# Side-chain recognition between a minibinder and a DUF2383 protein

The target was a DUF2383 domain-containing protein from Chitinophaga.

Target sequence: MQLNEKLIEALNDLIMINNDREAGYLKAIDQTDDADLKALFQRMREESITYIDQLKGILQDGGEEPTHNTTIYGKLYRTWMDVKATFSGHDRHSILSSCEYGEDATQRTYEDVLGSGITMPYSIRELVANQRRALRSAHDTVRTYRDLEKVVH

Starting minibinder sequence: SEEFRRAARRVERRLSEYLDRAIRPGAEKVFEAAERGDYEEAERLYEEEFERLLDFLMKAHRALERFKRRRNPELAEAAIEEIERLFEEFLR

All structures and effects described here were computed, and none was measured by experiment.

## The target's helical face from I72 to F87

In round 1, S16E and F31Y in the binder were expected to leave affinity essentially intact. E16 replaced the serine's hydrogen bond to target K75 with a salt bridge and reached target I72, while binder L19 lost contact with K75. Y31 lay against target V83 and T86 as the phenylalanine had. The starting design remained the parent sequence.

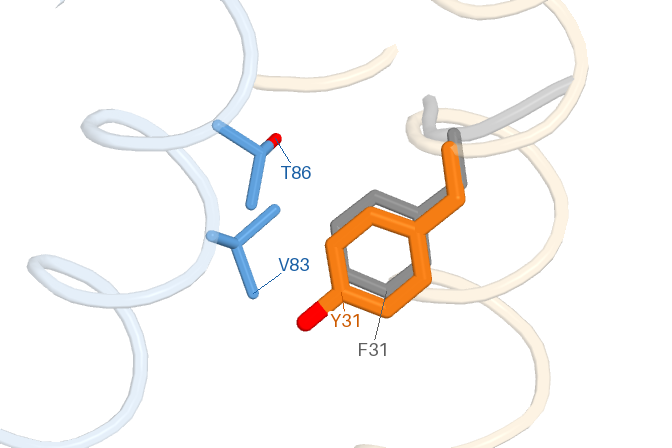
Binder mutation F31Y, with the old side chain in gray, the new one in orange and target V83 and T86 in blue. Here and below, any dashes link polar atoms that lie close in one sampled model; the text follows the consensus of the predictions, so the two can differ.

Round 2 combined L19K with Y46F, a variant predicted to come out far behind the parent sequence if tested. No reliable bound structure emerged, and the pair was dropped. Binder L19 had touched target I72, K75 and L76, and Y46 had lain among target W80, V83, K84 and F87. A lysine plausibly suited neither the hydrophobic patch nor the charge of K75, although the missing hydroxyl may also have mattered.

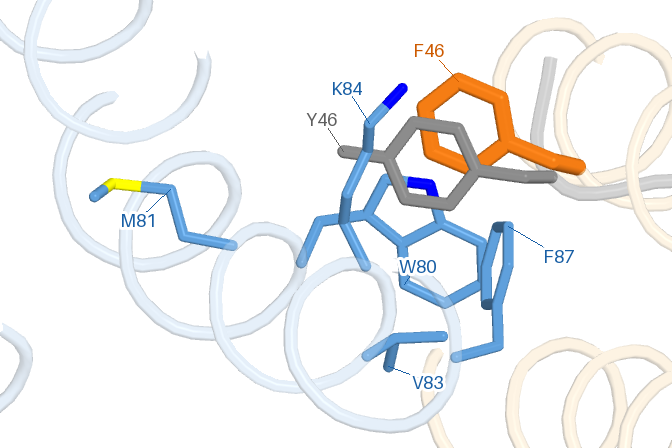
Y46F overlaid on the earlier pose, near target W80, M81, V83, K84 and F87.

The F31L and H61A variant of round 3 was projected to bind on par with the parent sequence and was not kept. L31 retained target T86 but lost V83, and A61 still reached target Y73. Neither binder ring appeared essential.

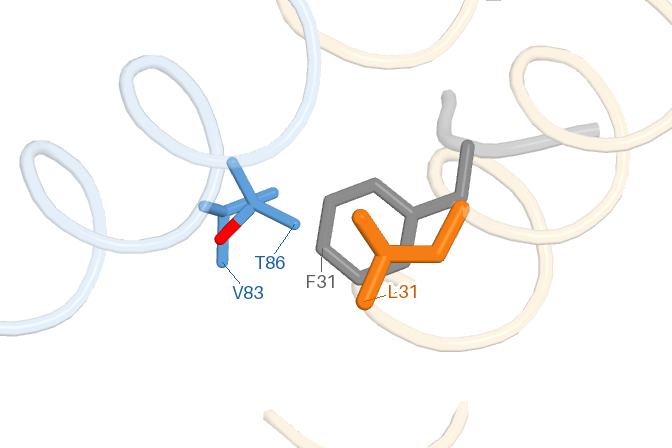
F31L beside target V83 and T86.

In round 4, the L15T, L53S and H61L variant was predicted to bind about as well as the parent sequence, which stayed in place. T15 kept the contact with target I72, but S53 only grazed target L76 and W80, where the leucine had rested, and L61 left target Y73. Elsewhere, binder L19 lost contacts and E43 lost its salt bridge to target K84. New packing of binder Y39 and E43 on target F87, and of L54 on target L76, may have compensated.

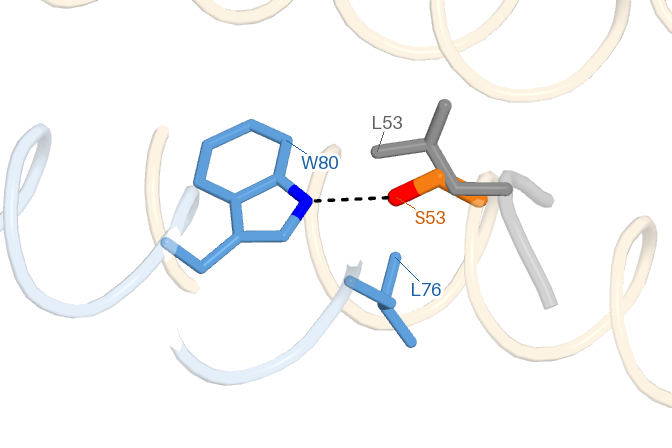
L53S beside target L76 and W80.

Round 5 scored L53P with M58I against the target and gave a large predicted loss in affinity. The variant could not be placed with confidence and was discarded. Binder L53 had touched target L76 and W80, and M58 target Y73. Since serine had been tolerated at position 53, proline's disruption of the second helix seemed a likelier cause than lost packing, though M58I was not examined alone.

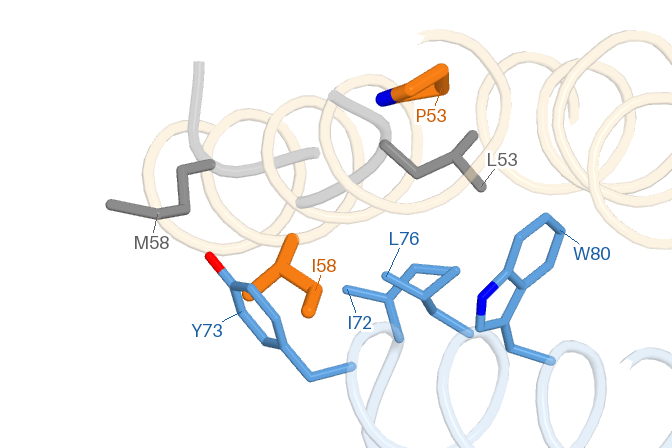
L53P and M58I overlaid on the earlier pose, with target I72, Y73, L76 and W80.

With L15F and A27I in round 6, the binder's modelled hold on the target was much weaker, and neither mutation was kept. Binder L15 had rested on target I72, while A27 had just brushed target W80 and V83. The bulkier replacements may have crowded these surfaces, but there was no dependable pose to confirm it.

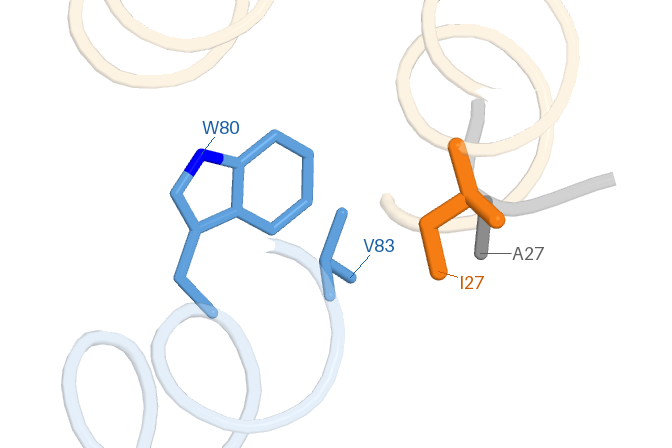
A27I beside target W80 and V83.

## Around target F87, K84 and Y73

In round 7, E43R and M58R were expected to raise affinity for the target. R43 gave up the glutamate's salt bridge to target K84 and lay against target F87, as binder Y39 now did too. R58 kept the methionine's contact with target Y73, while binder L54 moved from Y73 to target L76. Arginine's long chain and flat end suit aromatic surfaces, so fuller coverage of F87 was a plausible explanation. Neither mutation was isolated, and both entered the parent sequence.

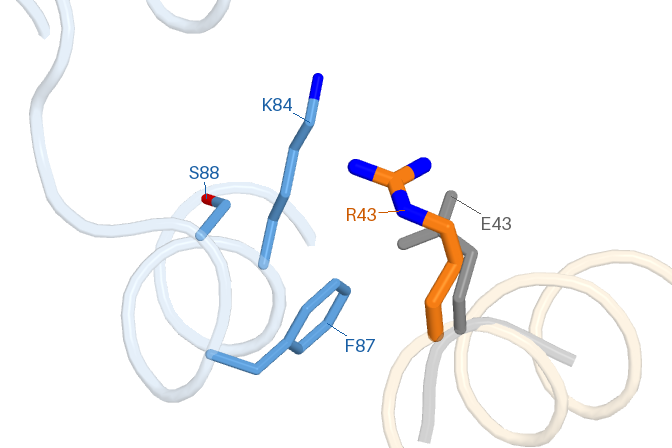
E43R near target K84, F87 and S88.

Round 8 introduced F31Y and L64Y, predicted to come out level with the parent sequence if tested. Y31 touched target V83 and T86, where F31 now only skimmed T86, and neither residue at binder position 64 engaged the target steadily. The extra packing apparently counted for little, and the pair was set aside.

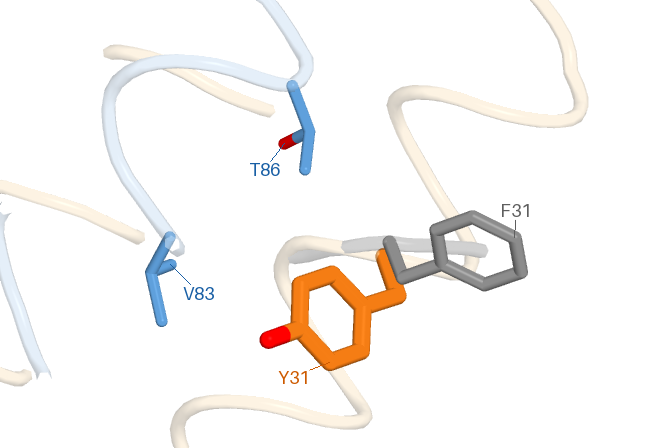
F31Y with target V83 and T86.

The R43E and L54F variant of round 9 was projected to bind more weakly than the parent sequence and was rejected. E43 left target F87 and recovered the salt bridge to K84, while F54 exchanged target L76 for I17 and Y73. Binder E47 and H61 also reached target Y101 and M16, respectively. Giving up the arginine's packing may have outweighed these additions, but the two mutations could not be separated.

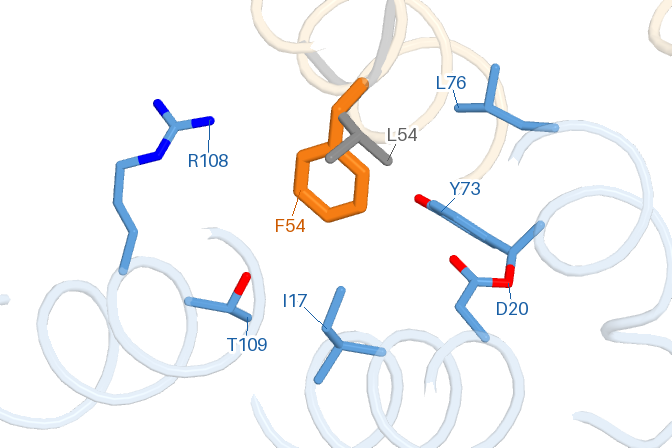
L54F, with the old binder overlaid on the new pose, among target I17, D20, Y73, L76, R108 and T109.

## Target W80 and the surface to either side

In round 10, the A27E and Y46F variant was predicted to bind worse and was not adopted. E27 touched target V83, whereas the alanine had met W80. F46 preserved the tyrosine's packing and the hydrogen bond from its backbone to target W80, and added V83. The contacts thus explained little, although a charge on a hydrophobic surface or the loss of the hydroxyl could have been costly.

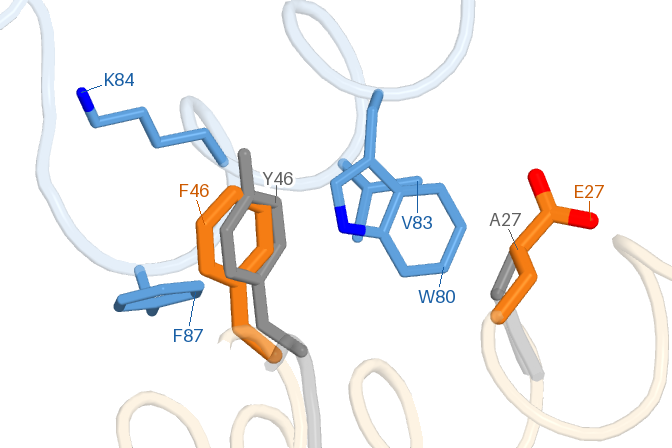
Y46F and A27E near target W80, V83, K84 and F87.

Scored against the target in round 11, S16A with H61M gave no appreciable change in predicted affinity, and the parent sequence stood. A16 lost the hydrogen bond to target K75. M61 kept target Y73 and added I72, while binder F50 reached target Y101. Either the hydrogen bond was worth little or the new packing offset its loss.

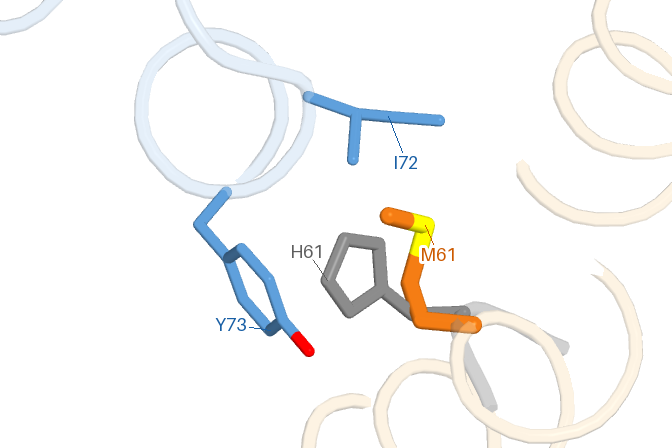
H61M beside target I72 and Y73.

In the A42G and Y46R variant of round 12, the binder's computed hold was much weaker, and the pair was discarded. G42 scarcely reached target F87, which the alanine had touched. R46 kept the backbone hydrogen bond and the contact with target K84, but no longer packed against W80 or F87. Binder A27 and R43 also lost their contacts with these rings, suggesting that uncovering both aromatics was expensive.

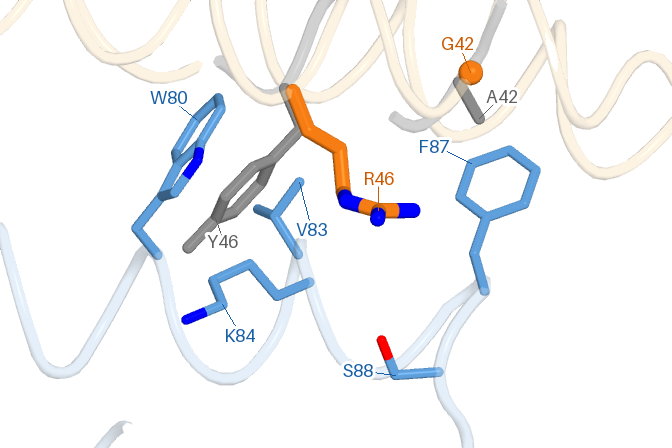
Y46R and A42G near target W80, V83, K84, F87 and S88.

In round 13, Y46R and R58Y were expected to lower affinity sharply. The modelling yielded no trustworthy complex, and neither mutation was retained. Binder Y46 had spanned target W80 and F87, and R58 had rested on target Y73. This second large loss with Y46R cast suspicion on the arginine, though each time it had come with another mutation.

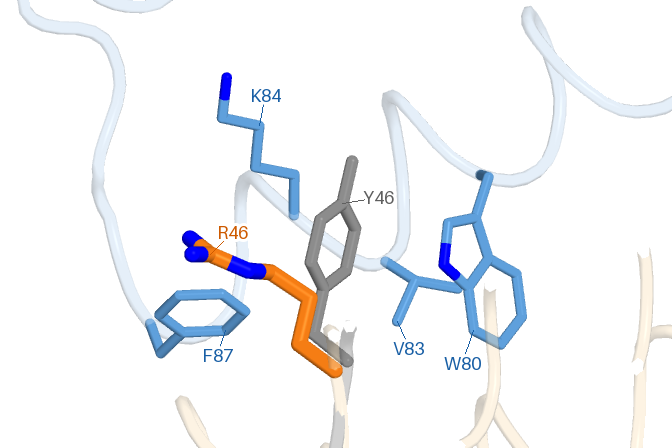
Y46R overlaid on the earlier pose, with target W80, V83, K84 and F87.

Round 14 combined P25A, F31L and E49Q, predicted to come out behind the parent sequence if tested. Binder position 25 still made no steady contact, L31 sat more closely on target T86, and Q49 stayed on target W80. Binder Y39 and R43, however, slipped off target F87, which may have outweighed new contacts at target W80 and V83. The mutations were not carried forward.

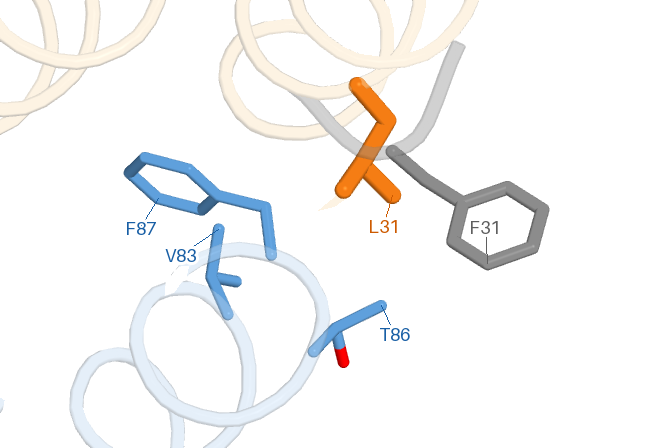
F31L near target V83, T86 and F87.

## The target's helix from N12 to D20

The L54F, L57K and R58M variant of round 15 was projected to bind far more strongly than the parent sequence, and replaced it. The binder shifted on the target. F54 left target L76 for I17, Y77 and A105, a largely hydrophobic setting suited to a ring. K57 gave up the leucine's contacts with target I72 and Y73, kept L76 and formed a salt bridge to target D20, as lysine's hydrocarbon stem and charged tip allow. The restored M58 met target D13 and M16 instead of Y73.

Binder E47 also reached target Y101 and E51 paired with target R108, while L19 released target I72 and L76. Because L54F had been part of a loss in round 9, its value probably depended on the accompanying mutations and the new pose, and the gain could be assigned only to the set.

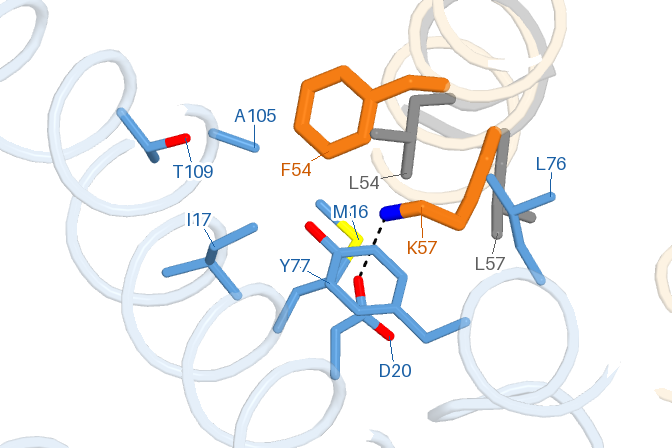
L54F and L57K, with the old binder overlaid on the new pose, among target M16, I17, D20, L76, Y77, A105 and T109.

In round 16, the L64Y and E65R variant was predicted to bind the target better, and both mutations were kept. Binder E65 had touched target N12, and R65 retained that contact while adding target T67 and a salt bridge to D13. Y64 made no steady contact, where the leucine had brushed target N69 and I72. Packing on target K75 passed from binder L19 and D20 to I23. Reversing the charge near an aspartate seemed the likelier source of the gain, though it was not isolated.

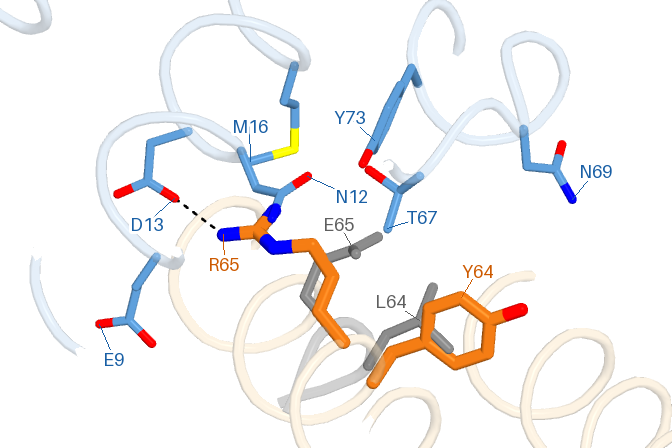
E65R and L64Y near target E9, N12, D13, M16, T67, N69 and Y73.

## The whole interface

The round 16 design was the best overall, with predicted binding far better than at the start. It carried E43R, L54F, L57K, L64Y and E65R.

Final sequence: SEEFRRAARRVERRLSEYLDRAIRPGAEKVFEAAERGDYEEARRLYEEEFERLFDFKMKAHRAYRRFKRRRNPELAEAAIEEIERLFEEFLR

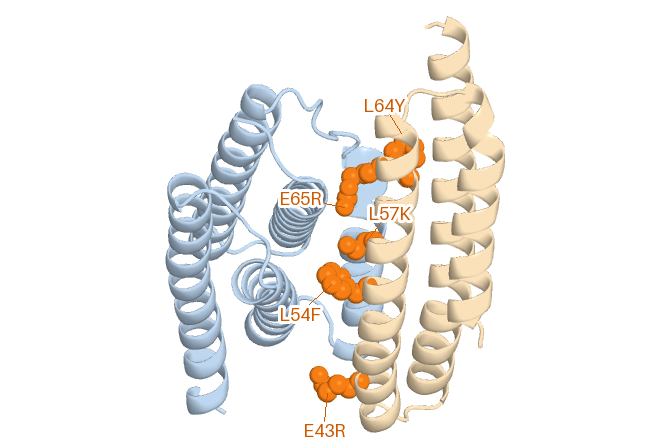
The final complex, with the target in pale blue, the binder in pale orange and side chains that differ from the start as orange spheres.

The predictions favored a binder that covered the target's hydrophobic stretch from L76 to F87. Binder I23, V30, F50 and L53 supplied nonpolar packing, Y46 spanned target W80 and F87, and Y39, A42 and R43 gathered around F87. In combination, a ring at binder position 54, lysine at 57 and methionine at 58 extended the interface toward target M16, I17 and D20. Beyond them, positive charge suited an acidic patch: binder R65 paired with target D13, and the original R62, R66, R69 and R71 formed salt bridges among target E5, E9, D13, E64 and E65.

Binder positions 16, 31 and 61 appeared permissive in the earlier pose. Although every mutation was judged alongside others, the predictions argued against lysine at 19, bulk at 15, bulk or charge at 27, proline at 53, replacing Y46, and changes that uncovered target F87.